Client: How does a binder grip a site where exposed strand edges need hydrogen bonds and greasy side chains lie among charges? The target is a DUF4279 domain-containing protein from Actinomycetes.

Target sequence: MRTAATFRLHGPPAEVTRRLGVRPSTATDSLWCLTSPPSDSELAVHLTRLLDVLEPHRAALWELAEAGHPADWFCLVASHATEHAVELDRRLLGRLLTLPGELLLDVCGDERD

Starting minibinder: MKKKAIFIPLERKSGGFRSVKPEGIKEVDEEEYENLKNGDYILIEAKSPDTVRIIIRAKKITVELSLEELLKLLN

Modelled complex:
Amino acid sequence: MRTAATFRLHGPPAEVTRRLGVRPSTATDSLWCLTSPPSDSELAVHLTRLLDVLEPHRAALWELAEAGHPADWFCLVASHATEHAVELDRRLLGRLLTLPGELLLDVCGDERD
Amino acid sequence: MKKKAIFIPLERKSGGFRSVKPEGIKEVDEEEYENLKNGDYILIEAKSPDTVRIIIRAKKITVELSLEELLKLLN
Repeated sequence: MRTAATFRLHGPPAEVTRRLGVRPSTATDSLWCLTSPPSDSELAVHLTRLLDVLEPHRAALWELAEAGHPADWFCLVASHATEHAVELDRRLLGRLLTLPGELLLDVCGDERD
Repeated sequence: MKKKAIFIPLERKSGGFRSVKPEGIKEVDEEEYENLKNGDYILIEAKSPDTVRIIIRAKKITVELSLEELLKLLN
């Protein structure tokens, strides 16, 4: 099972970078992205990695979100299985909840007959 | 402590991408789950007092989940 996570902020990426003080890993004209790249790790590992980077910037993240720059945690979960399971513990959920954005799970698997 | 599983049945469709944004996660007991488990679904359960398990059976779907609702499941 391969997993990845991307924290996304909707807005002009140069402005987001300036206000946040963190360079994105990728960006489009309207999207600032910080990605923990795909691996065989559990999803929680990717999310923890991103939290370590983003938590020092909590106030700026909330200011951006409240100024009309929505955030989300875009998570890839992919395998050849028909069923995928992810586990998130109380501590990780609590850490995520202190930052803006909801959890998006993008699941790719095989179709059952 | 009372364990609950939140079960969200999905309509099966041939191919393609689906995005599901459930408002208010609905609770399903294990008997209802046993009757629906052969289709596509999202199952959210407290694996333990400290861990949420999210199980997704679908070829391709994007699901938006409330972090607050997930944490509330652990009480």

Consultant: It has to suit backbone, shape and charge together. Every structure and binding outcome here is computed, with no experimental measurement behind it.

Client: Take binder changes Asn38Asp, Arg53Glu and Ser66Asn. Asn38 has no steady contact, Arg53 forms a salt bridge with target Glu87, and Ser66 grazes target Glu102. Would this candidate hold more firmly?

Consultant: Yes, it is predicted to, and it becomes the parent sequence. Asp38 gains a backbone hydrogen bond with target Arg112, while Glu53, Ile54 and Glu68 meet target Ala85, Leu88 and Leu97, respectively. These gains may outweigh placing Glu53 near the negative target Glu87.

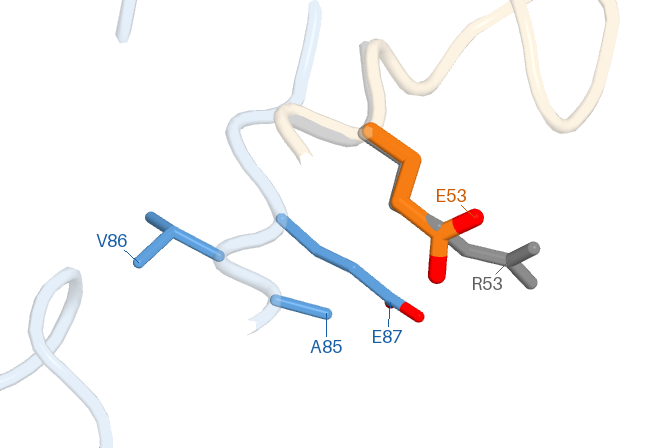
Arg53Glu beside target Ala85, Val86 and Glu87, with the old side chain gray, the new orange and target residues blue. Only one of the repeated predictions is pictured each time, with dashes for its possible hydrogen bonds; the discussion ignores those that don't recur across predictions.

Client: Do Pro49Asp, Thr51Met and Glu64Pro help or harm? The originals contact target Arg90, Glu87 and Leu104, respectively.

Consultant: They harm predicted binding. Met51 reaches more target residues, but Pro64 only skims the surface. Proline lacks a backbone NH and may disturb its strand.

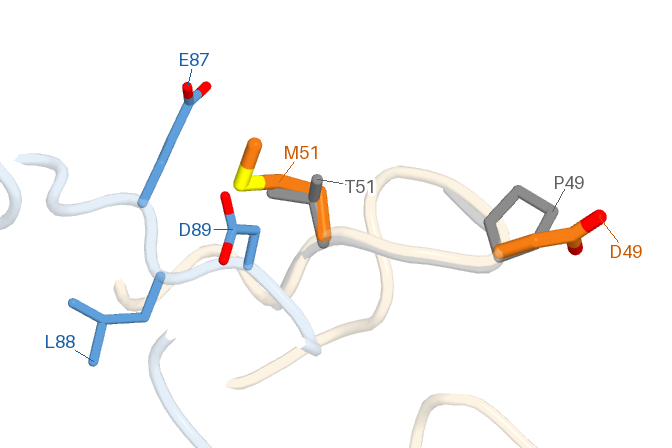
Thr51Met and Pro49Asp with target Glu87, Leu88 and Asp89.

Client: Ile61 pairs backbones with target Val107. Would Ile61Tyr make the complex more or less stable?

Consultant: Less stable, as modelled. The pairing survives, but Ile54 loses target Leu88. The ring may fit poorly.

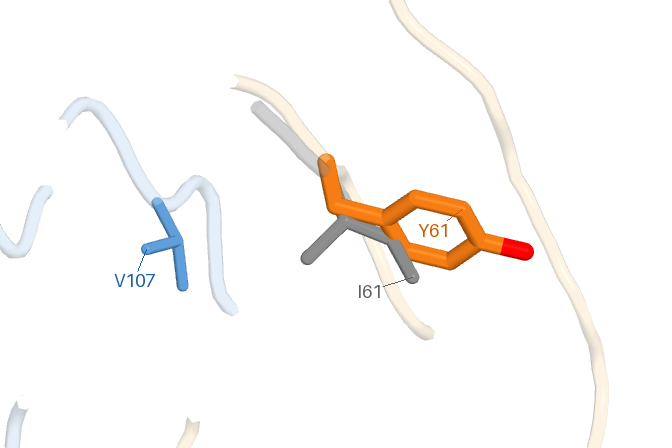
Ile61Tyr beside target Val107.

Client: How does Arg12Met with Thr51Arg and Ala58Gly rank? Arg12 touches target Arg112, Thr51 meets target Glu87, and Ala58 grazes target Thr82 and Val107.

Consultant: Below the parent sequence in predicted binding. Arg51 shifts to target Asp89 and Gly58 pairs with the backbone of target Thr82, but Met12 loses contact. That loss or glycine's flexibility may be responsible.

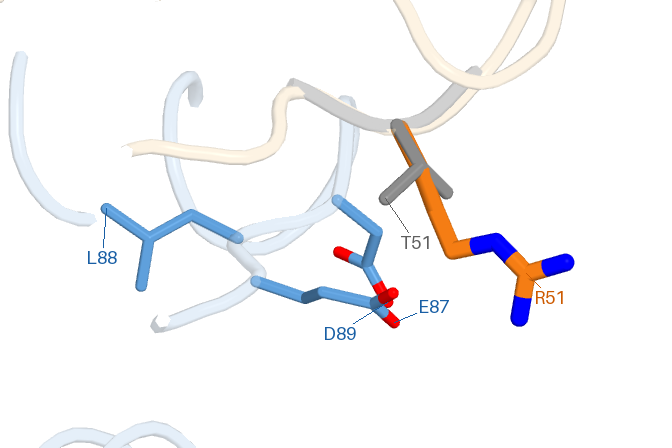
Thr51Arg beside target Glu87, Leu88 and Asp89.

Client: Do Glu53Asp, Ala58Met and Glu68Asp reduce binding? The glutamates rest against target Ala85 and Leu97, while Ala58 makes only glancing contact.

Consultant: Yes, predicted binding falls sharply. Both aspartates lose that packing, probably because they are a carbon shorter, and Met58 adds little.

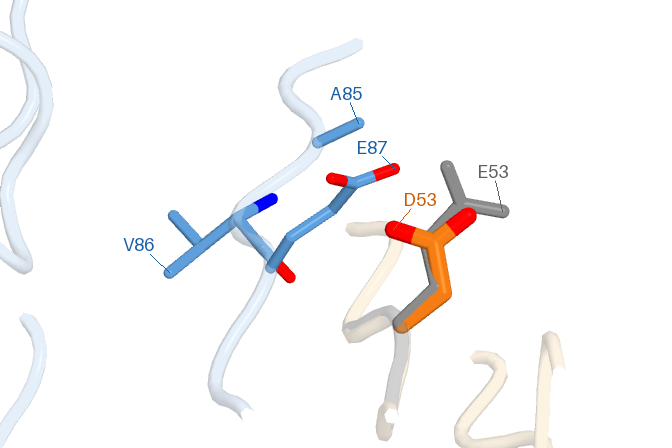
Glu53Asp beside target Ala85, Val86 and Glu87.

Client: Gly39 brushes target Arg112. Is Gly39Tyr likely to reinforce the interaction?

Consultant: No, it is expected to undermine it. Tyr39 finds no steady partner, and Asp38 loses its bond to target Arg112. This loop may need glycine's backbone freedom.

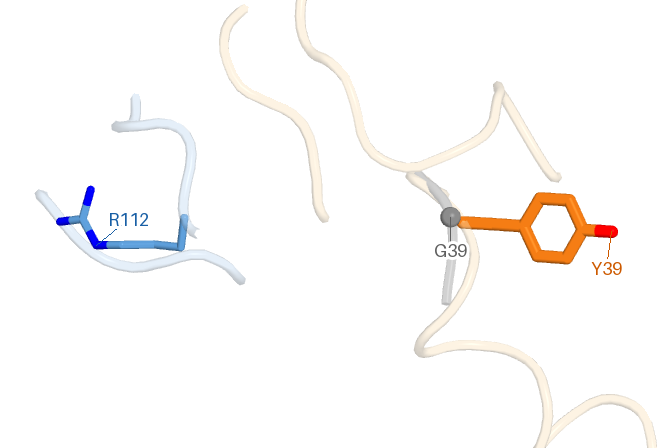
Gly39Tyr with target Arg112.

Client: Would Arg12Met, Pro49Glu and Ile54Ser give a firmer hold? Arg12 and Pro49 contact target Arg112 and Arg90, and Ile54 nestles against target Leu88 and Leu105.

Consultant: No, the predicted hold is weaker. Glu49 and Ser54 keep their backbone bonds, but Met12 loses contact and serine abandons both leucines. Lost hydrophobic packing plausibly contributes.

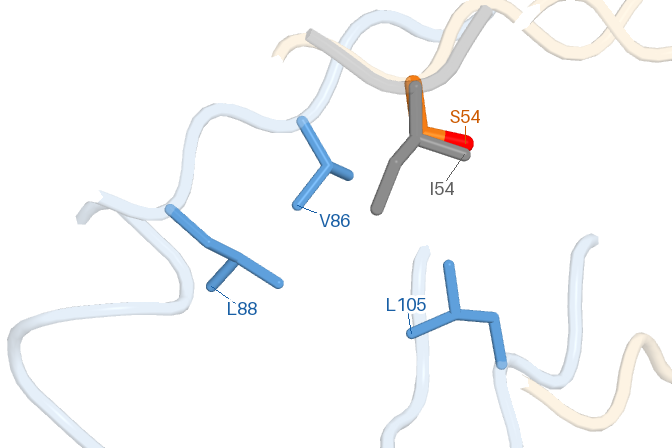
Ile54Ser beside target Val86, Leu88 and Leu105.

Client: Tell me whether Ile54Phe, Ile61Val and Leu71Phe help or harm. Ile54 touches those same leucines, Ile61 pairs with target Val107, and Leu71 meets target Arg90 and Leu93.

Consultant: They harm predicted binding greatly. The new side chains add packing against target Val86, Val107 and Leu97, respectively, yet Lys59 loses its salt bridge to target Glu111. The rings may distort the fit despite touching more.

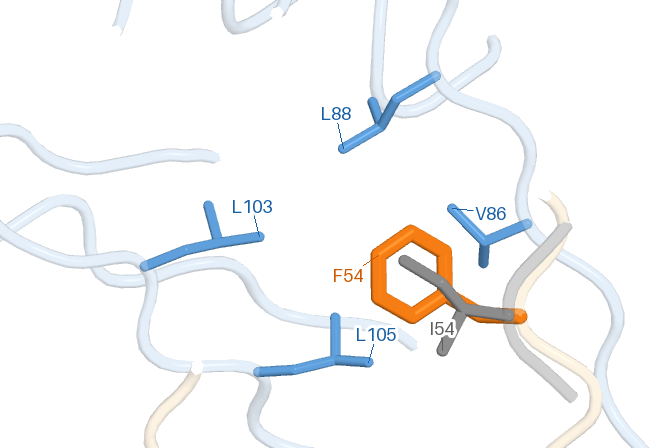
Ile54Phe beside target Val86, Leu88, Leu103 and Leu105.

Client: What happens to stability with Arg57Asn, Val63Tyr and Leu74Trp? Arg57 lies against target Glu83 and Arg112, Val63 pairs with target Leu105, and Leu74 contacts target Arg90.

Consultant: The modelled complex is far less stable. Asn57 makes scant contact, Tyr63 keeps only its pairing, and Trp74 reaches target Leu93 but loses a backbone bond to target Arg90. Binder Asp50 also loses its salt bridge to that arginine, perhaps through crowding.

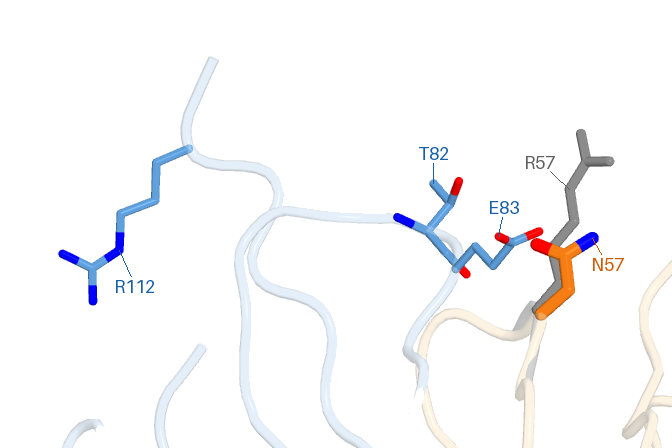
Arg57Asn with target Thr82, Glu83 and Arg112.

Client: Where does Ile55Ser with Ile61Ser and Leu74Glu rank? The originals contact target Glu83, Val107 and Arg90, respectively.

Consultant: Below the parent sequence, by prediction. Ser61 keeps its backbone bond, but Ser55 and Glu74 scarcely reach the target, and the Asp50 salt bridge goes. Polar replacements probably remove useful packing.

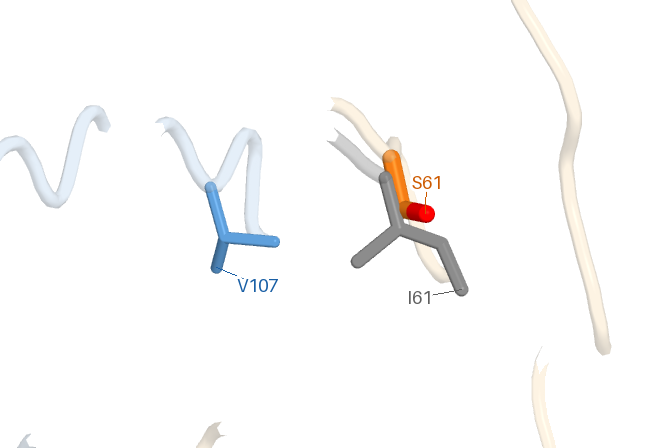
Ile61Ser beside target Val107.

Client: Asp40 forms a salt bridge with target Arg112. Does Asp40Val reduce binding?

Consultant: Yes, computed binding drops. Val40 has no steady contact, and Asp38 also lets go of target Arg112. The negative charge probably helps hold that arginine in place.

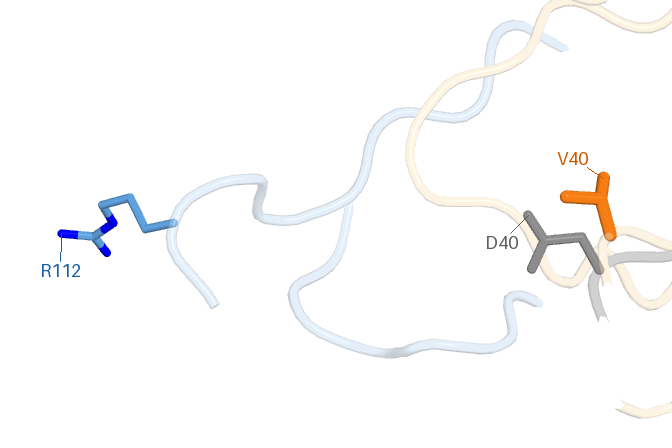
Asp40Val with target Arg112.

Client: Val52 pairs backbones with target Leu88. Would Val52Leu reinforce the interaction?

Consultant: No, the prediction is a weaker one. Leu52 keeps the pairing and reaches target Leu93, but Asp38, Ile54 and Lys59 each lose a contact. Valine, branched next to the backbone, may suit this strand better.

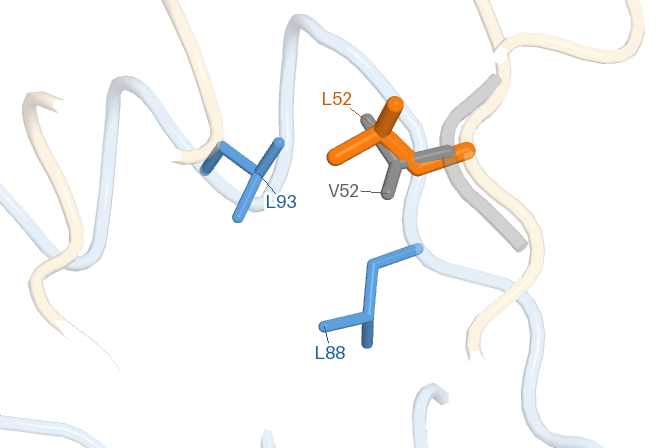
Val52Leu beside target Leu88 and Leu93.

Client: Would Gly39Gln, Arg57Asp and Val63Leu tighten the hold? Gly39 grazes target Arg112, Arg57 touches it and target Glu83, and Val63 pairs with target Leu105.

Consultant: No, the predicted hold is much weaker. Asp57 gains a salt bridge to target Arg112 and Leu63 leans on target Leu105, while Gln39 has no steady partner. Repulsion between Asp57 and target Glu83, or losing the glycine, may outweigh the gains.

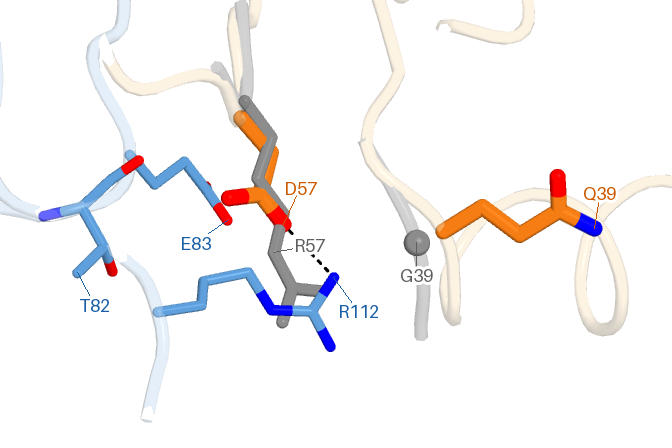
Arg57Asp and Gly39Gln with target Thr82, Glu83 and Arg112.

Client: Does Val63Ile, at that backbone pairing with target Leu105, help or harm?

Consultant: It helps predicted binding, and this candidate becomes the parent sequence. The pairing persists, Arg12 gains a hydrogen bond to the backbone of target Arg112, and Arg57 forms a salt bridge with target Glu83. Isoleucine keeps valine's branching and may fill space better, though its own contacts do not explain the gain.

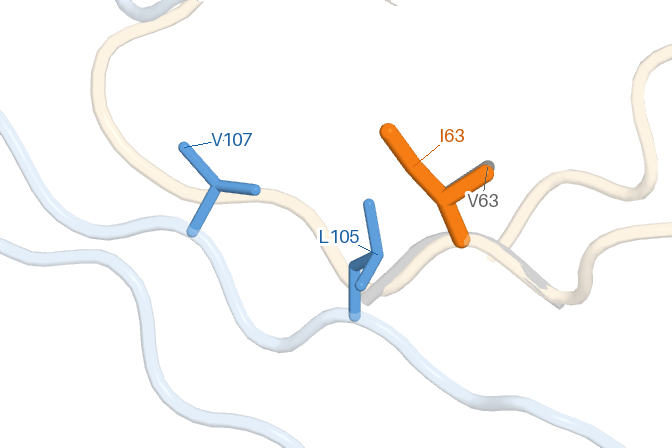
Val63Ile beside target Leu105 and Val107.

Client: Would Ile61Leu, at the pairing with target Val107, make the complex more or less stable?

Consultant: Less stable, in the model. The pairing remains, but Arg12 loses its packing and Asp40 its salt bridge with target Arg112. Isoleucine's shape may support those loops indirectly.

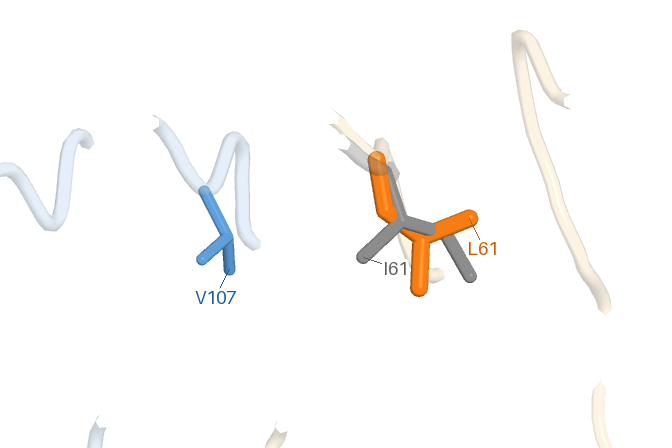
Ile61Leu beside target Val107.

Client: How does Ile56Met with Ile61Val and Thr62Met rank? Ile56 pairs with target His84, both isoleucines contact target Val107, and Thr62 hydrogen-bonds to target Asp106.

Consultant: Below the parent sequence in computed binding. Met56 spreads to target Val77, Ala85 and Val86, Val61 rests against target Val107, and Met62 reaches target Phe74 but loses the hydrogen bond. Flexible methionines may brace the strands less well.

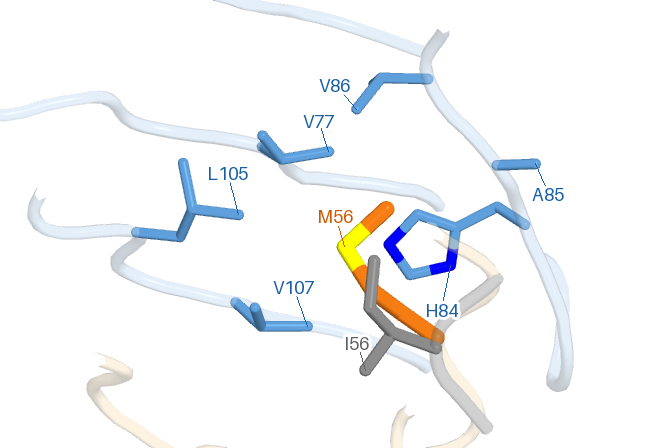
Ile56Met beside target Val77, His84, Ala85, Val86, Leu105 and Val107.

Client: Which design is best overall?

Consultant: The one carrying Asn38Asp, Arg53Glu, Ser66Asn and Val63Ile, predicted to bind far better than the start, with a confidently modelled interface. Only Val63Ile earns individual credit, since the others arrive together.

Final sequence: MKKKAIFIPLERKSGGFRSVKPEGIKEVDEEEYENLKDGDYILIEAKSPDTVEIIIRAKKITIELNLEELLKLLN

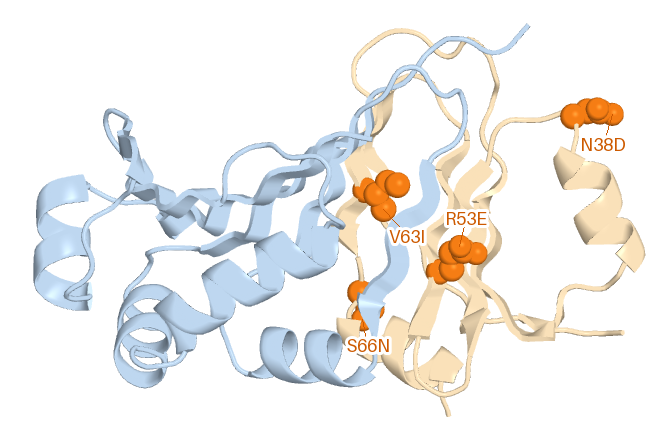
The final complex, with the target pale blue, the binder pale orange and changed side chains as orange spheres.

Client: What does this target want from a binder?

Consultant: The predictions favor two binder strands pairing with the target's backbone through branched hydrophobic residues: Val52, Ile54 and Ile56 on one, and Ile61, Ile63 and Leu65 on the other. Binder leucines 67, 70 and 71 cover the target's helical leucines.

Around that core, they favor Gly39 in its loop, Asp40 facing target Arg112, Asp50 and Leu74 at target Arg90, Arg57 at target Glu83, and Thr62 at target Asp106. They disfavor leucine at binder positions 52 and 61, and tyrosine at 39 and 61. Less certainly, because the changes come in groups, they argue against aromatic bulk, serine or proline in the contacting strands. Extra contacts alone do not ensure better predicted binding.